Side-chain swaps in an antibody Fv modelled against a phage envelope protein

A tryptophan carried on a strand is the most distinctive residue of the site examined here, a patch of helix, strand and loop on a phage envelope protein from Flavobacterium branchiophilum.

Target sequence: MFTLNQIIVAHQEVKSAADFPFLMQNLFNIGVKSFETFVANGQTIYTGVAGFQLKTAPLYEALLVNQTTDSQLFMSKLKDHQQQKTDFPTFCSDCAKTGIAKWEVCLEQWTCTYFDSQGHNVLIENIPN

Starting antibody Fv: VH: QVQLQESGPGLVAPSQSLSITCTVSGFSLTKSLVNWVRQPPGKGLEWLGMILGSGSTAYNSALKSRLSISKDNSKSQVFLKMNSLHTDDTARYYCARAERYFFDYWGQGTTLTVSS VL: DIVLTQSPASLSASVGETVTITCRASGNIDGSLAWYQQKQGKSPQLLVYSASKLADGVPSRFSGSGSGTQYSLKINSLQPEDFGSYYCQHTRSSPETFGGGTKLEIK

Every structure and outcome below was computed, so experiments might tell a different story. Numbering runs sequentially along each chain. Antibody residues are marked heavy or light, and all others belong to the target. The starting Fv had no reliable modelled pose, and each candidate was built from the best design so far and compared with it.

1. Heavy Y101F + light E96W improved predicted binding greatly, and both swaps were carried forward. A well-defined complex appeared, with heavy Phe101 of CDR-H3 nestled among Phe28, Lys33, Val49, Leu107 and Glu108, and light Trp96 of CDR-L3 resting on Val49. Shedding a hydroxyl and a negative charge plausibly suited this largely nonpolar surface, although this candidate alone could not divide the credit.

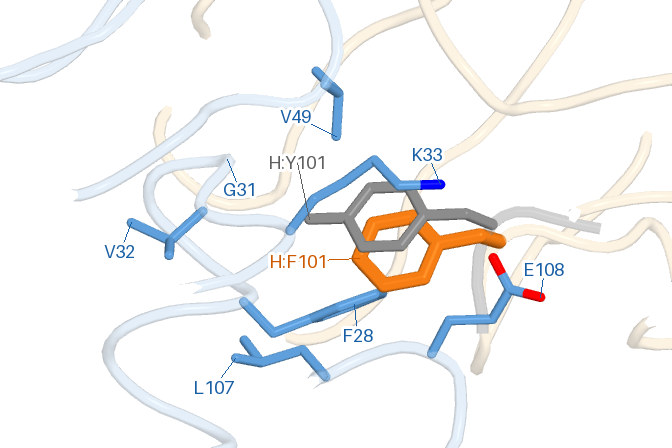
Heavy Y101F near Phe28, Lys33, Val49, Leu107 and Glu108, with the old side chain gray, the new one orange and target residues blue. Only one of the repeated predictions is pictured each time, with dashes for its possible hydrogen bonds; the text follows the consensus of the predictions, so the two can differ.

2. With heavy R100I + light S32N, predicted affinity fell steeply. Heavy Arg100 in CDR-H3 had lain against Trp110, and light Ser32 in CDR-L1 had hydrogen-bonded to Glu108; afterwards the Fv could no longer be placed reliably. Arginine can lay its flat, charged end on an aromatic ring, which isoleucine cannot imitate, but either swap might have been responsible.

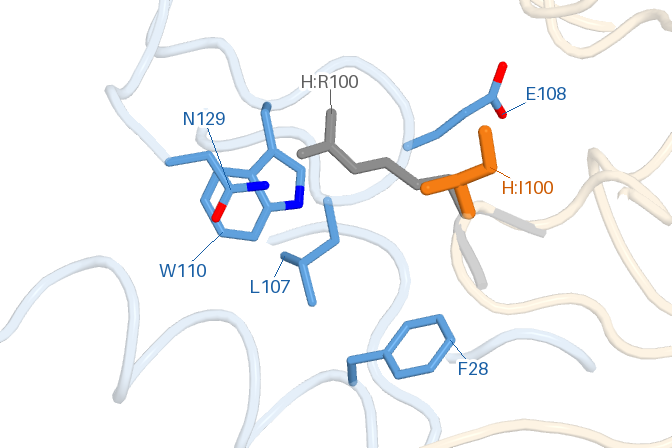
Heavy R100I, overlaid on the earlier design's pose, with Glu108, Trp110 and Asn129.

3. Light S32L reduced predicted binding. The serine's hydrogen bond to Glu108 gave way to leucine packing against Glu108 and Gln109. Light Ser50 also lost its bond to Glu108, while heavy Phe102 and heavy Lys31 drew away from Glu108 and Gln25, respectively. New bonds from light Thr91 to Glu108 and heavy Arg100 to Asn129 did not compensate, suggesting that this acidic spot preferred a small hydrogen-bond donor.

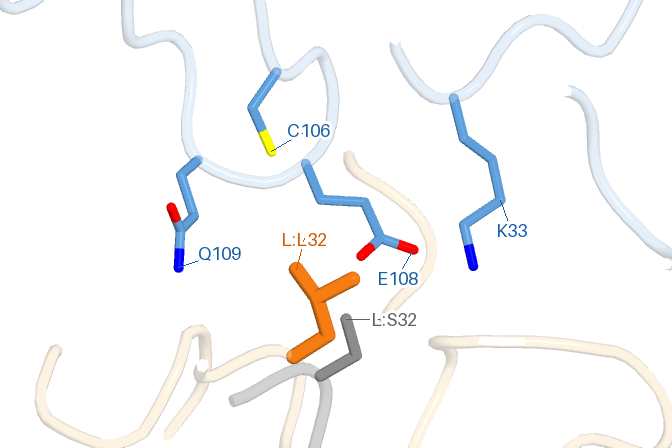
Light S32L beside Lys33, Glu108 and Gln109.

4. Predicted affinity also fell with heavy S54D + light S32N. In CDR-H2, heavy Asp54 kept the serine's backbone bond with Asn29 and its contact with Ile30, but traded the side-chain bond to the Asn29 backbone for one to Gln6. Light Asn32 bonded to Lys33 instead of Glu108, and heavy Ser56 lost its bond to the Met1 backbone. The new partners seemed poor substitutes, though the two effects could not be separated.

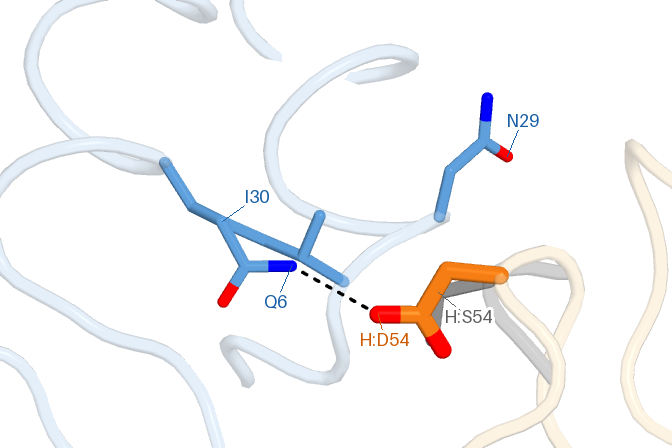
Heavy S54D with Gln6, Asn29 and Ile30.

5. Heavy T30Y, in CDR-H1, lowered predicted affinity. The threonine had bonded to Asn29 through its backbone, whereas the tyrosine only grazed that residue. Heavy Arg100 gained a bond to Asn129. The large ring found nothing to pack against, but these small contact changes did not clearly explain the decline.

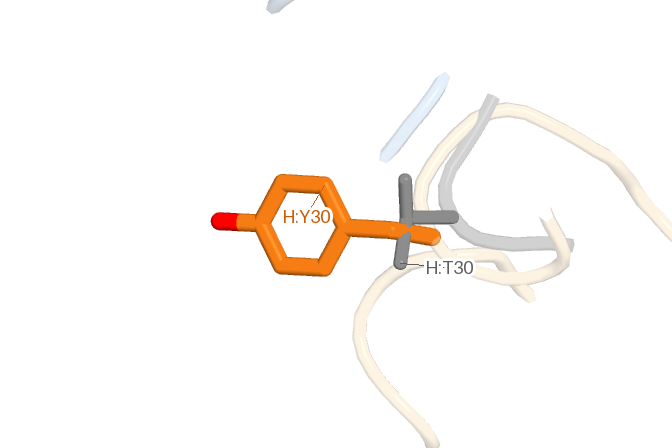
Heavy T30Y, with no target residue near enough to be drawn.

6. For light K53S + light S94M, predicted binding was sharply reduced. Light Lys53 in CDR-L2 had hydrogen-bonded to Gln109, and light Ser94 in CDR-L3 had sat against Ala50. The candidate yielded no dependable pose. Serine may have been too short to reach Gln109, or methionine too large beside Ala50; neither swap was tested alone.

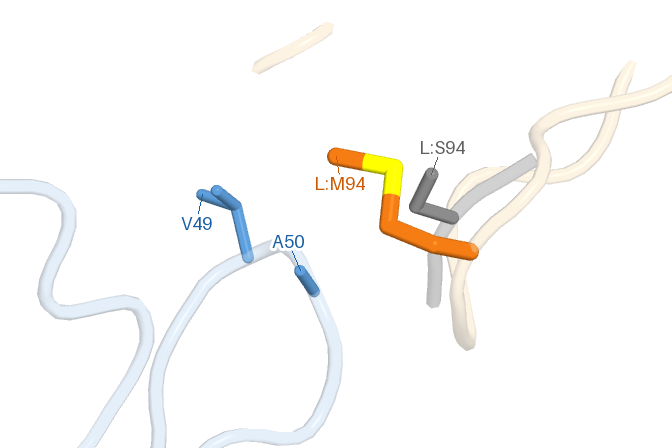
Light S94M, overlaid on the earlier design's pose, with Val49 and Ala50.

7. Heavy F101L caused a large fall in predicted affinity. The phenylalanine had spanned the pocket from Phe28 and Val49 to Leu107 and Glu108, and with leucine there the modelled complex became uncertain. Hydrophobicity alone was apparently insufficient, and the pocket seemed to need the breadth of a flat ring.

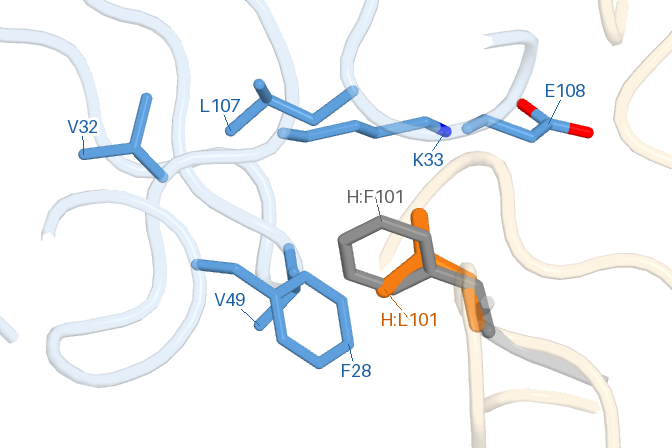
Heavy F101L among Phe28, Lys33, Val49, Leu107 and Glu108.

8. Heavy R100L + light S32N left predicted binding much reduced. As in candidate 2, the residues that had met Trp110 and Glu108 were replaced, and no reliable pose remained. Since light S32N had been compatible with a defined complex in candidate 4, suspicion fell mainly on exchanging arginine for an aliphatic residue, though that swap was never isolated.

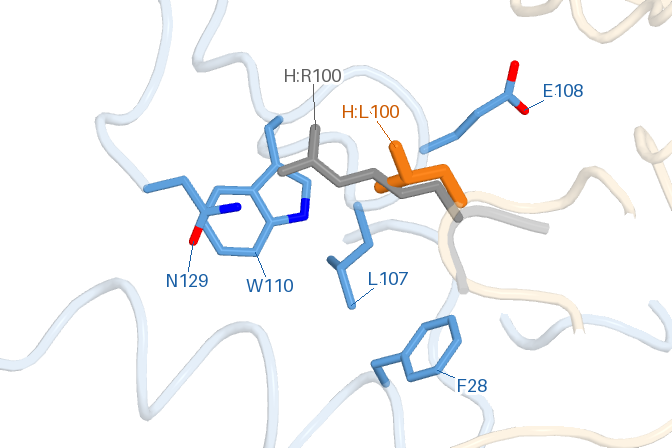
Heavy R100L, overlaid on the earlier design's pose, with Glu108, Trp110 and Asn129.

9. Predicted affinity dropped markedly with heavy S54L. Leucine still touched Ile30, but both the backbone and side-chain bonds of the serine to Asn29 disappeared. Heavy Gly53 picked up a backbone bond with Asn29, while heavy Lys31 lost contact with Gln25. Taken with candidate 4, this suggested that a small polar residue best let CDR-H2 settle against the target's helix.

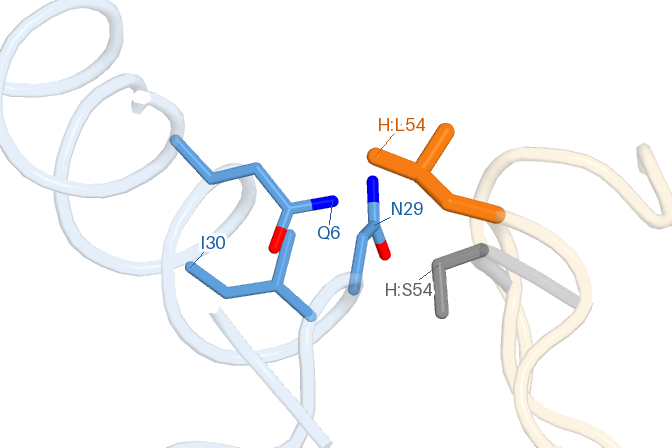
Heavy S54L with Gln6, Asn29 and Ile30.

10. Heavy F101Y, which restored the starting residue, greatly reduced predicted binding. Tyrosine touched the same pocket residues and even added a hydrogen bond to the Val32 backbone. However, light Ser50 and light Lys53 both lost their bonds to Gln109, and heavy Ser56 lost its bond to Met1. Accommodating the hydroxyl may have shifted the whole Fv. This reversal showed that heavy Y101F mattered in its own right in candidate 1.

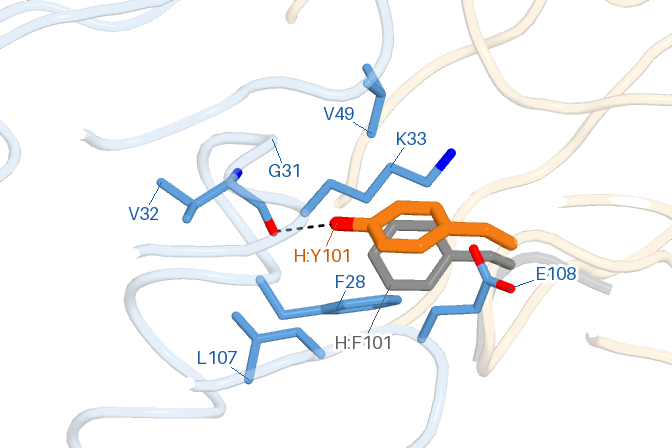
Heavy F101Y among Phe28, Val32, Lys33, Val49, Leu107 and Glu108.

11. Heavy S56D improved predicted binding and joined the best design so far. The serine in CDR-H2 had bonded to the Met1 backbone, whereas the aspartate merely brushed Met1 and Phe2, and heavy Thr30 lost its backbone bond to Asn29. The contacts therefore did not explain the gain. Attraction to the positive amino terminus of the modelled target chain was one possibility.

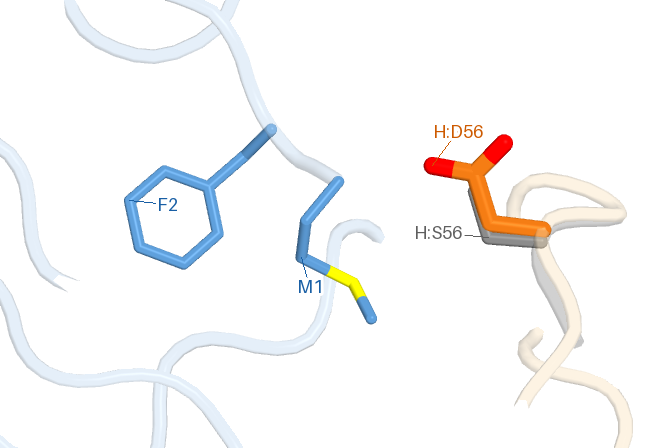
Heavy S56D beside Met1 and Phe2.

12. With light S93I, predicted affinity rose, and the swap was kept. Serine at this CDR-L3 position had scarcely reached Val49, but isoleucine packed against Ala50 and Gly51, whose small size leaves room for a branched side chain. Backbone bonds formed between light Ser94 and Val49 and between heavy Gly53 and Asn29, while light Trp96 gave up a bond to the Val49 backbone. The added packing probably seated the loop more closely.

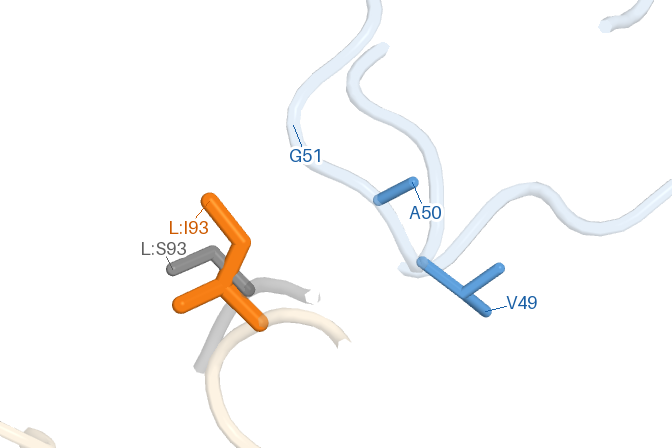
Light S93I against Val49, Ala50 and Gly51.

13. Heavy A58Y + light D30S improved predicted binding, and both were carried forward. Heavy Ala58 in CDR-H2 had made no consistent contact, whereas tyrosine reached Val49 and Ala50. Heavy Arg100 gained a bond to Asn129, and heavy Leu52 left Gly31. Light position 30, in CDR-L1, had no lasting contact before or after. The new ring offered the more visible explanation, but removing a negative charge could also have helped.

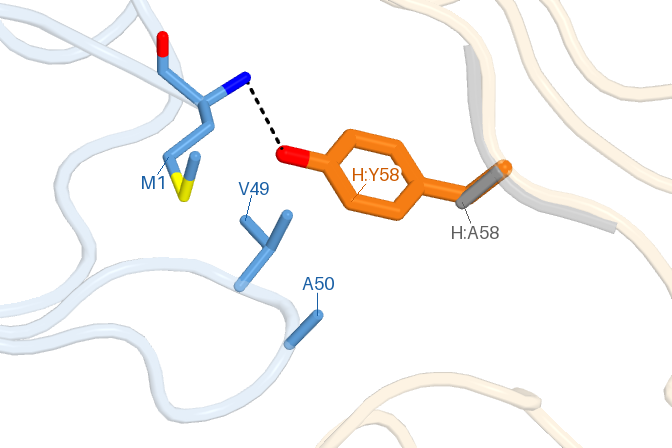
Heavy A58Y with Met1, Val49 and Ala50.

14. Heavy R100Q + light I93L brought a steep fall in predicted affinity. Glutamine stayed against Trp110 but lacked the arginine's contact with Glu108 and its bond to Asn129. Leucine only skimmed the Val49 to Gly51 stretch. Bonds from heavy Gly53 to Asn29, heavy Asp56 to the Met1 backbone and light Ser50 to Glu108 vanished too. Lost charge and reach at one position, and altered branching at the other, could each have contributed.

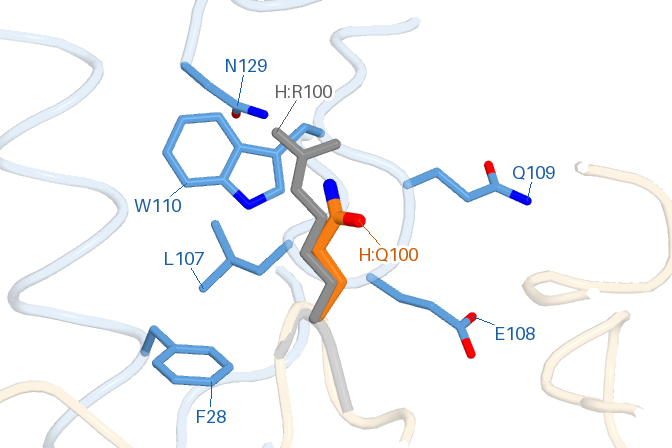
Heavy R100Q with Glu108, Trp110 and Asn129.

15. Predicted binding was reduced by light I93S. Firm packing on Ala50 and Gly51 dwindled to a glancing touch, and heavy Gly53 lost its backbone bond with Asn29. Light Trp96 recovered its bond to the Val49 backbone, but this did not make up the difference. The reversal mirrored candidate 12 and supported the value of isoleucine here.

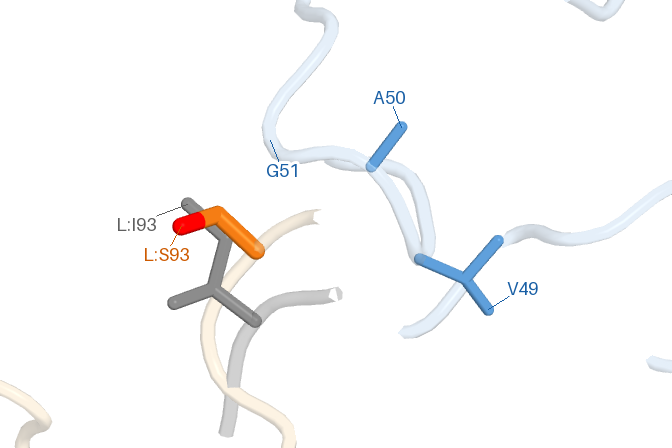
Light I93S beside Val49, Ala50 and Gly51.

16. Heavy A98F, in CDR-H3, lowered predicted affinity substantially. The new ring packed on Phe28, which alanine had hardly reached, but heavy Thr30 lost its bond to Asn29, and both heavy Phe102 and light Ser50 lost hold of Glu108. Light Arg92 gained a backbone bond to Lys33 while bringing two positive charges close together. The extra bulk seemed to buy one local contact by displacing the surrounding interface.

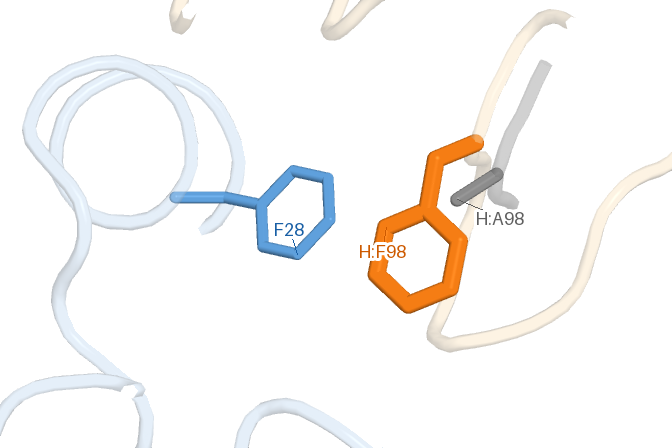
Heavy A98F next to Phe28.

17. With light S50L, predicted binding was reduced. This CDR-L2 serine had hydrogen-bonded to Glu108 and Gln109, which leucine could only lean against. Light Lys53 also lost its bond to Gln109, although light Thr91 gained one to Glu108. As in candidate 3, covering this polar loop with hydrocarbon appeared less favorable than supplying a hydroxyl.

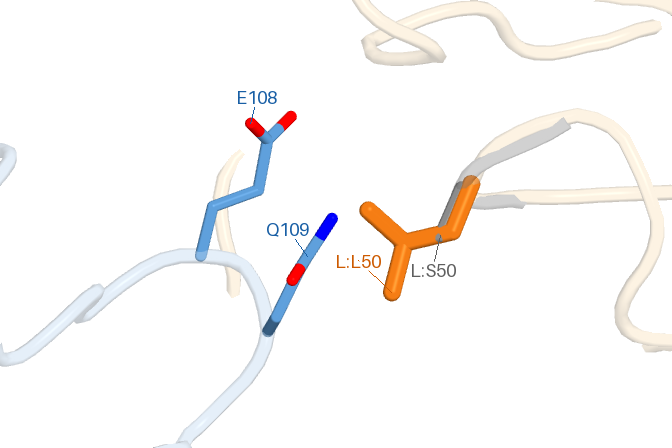
Light S50L with Glu108 and Gln109.

The best design overall was candidate 13, which combined heavy S56D + A58Y + Y101F with light D30S + S93I + E96W. Its predicted binding was greatly improved over the start, and its interface was modelled with confidence.

Final Fv: VH: QVQLQESGPGLVAPSQSLSITCTVSGFSLTKSLVNWVRQPPGKGLEWLGMILGSGDTYYNSALKSRLSISKDNSKSQVFLKMNSLHTDDTARYYCARAERFFFDYWGQGTTLTVSS VL: DIVLTQSPASLSASVGETVTITCRASGNISGSLAWYQQKQGKSPQLLVYSASKLADGVPSRFSGSGSGTQYSLKINSLQPEDFGSYYCQHTRISPWTFGGGTKLEIK

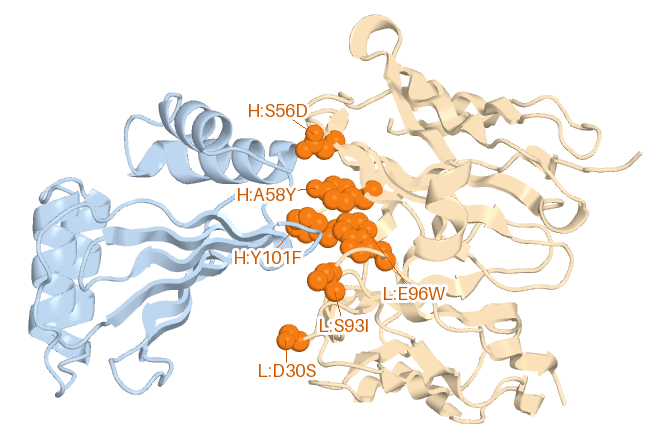
The whole final complex, with the target pale blue, the Fv pale orange and side chains differing from the start shown as orange spheres.

The predictions favored a nonpolar center with well-matched polar edges. Heavy position 101 needed phenylalanine in the pocket lined by Phe28, Val49 and Leu107, since leucine and tyrosine both fared far worse. The Val49 to Gly51 stretch favored isoleucine at light 93 and accommodated light Trp96 and heavy Tyr58, although those aromatics were only introduced alongside other swaps.

At the edges, the models preferred hydrogen-bond donors facing Glu108 and Gln109, namely light Ser32 and light Ser50, with light Lys53 nearby. Arginine appeared best at heavy 100, where it met Glu108, Trp110 and Asn129, though it too was only tested in paired swaps. Serine suited heavy 54 beside Asn29, and aspartate suited heavy 56 near Met1. The changes to avoid, on these predictions, were leucine in place of the hydrogen-bonding serines, large rings at heavy 30 or 98, and any added contact that came at the cost of the surrounding polar network.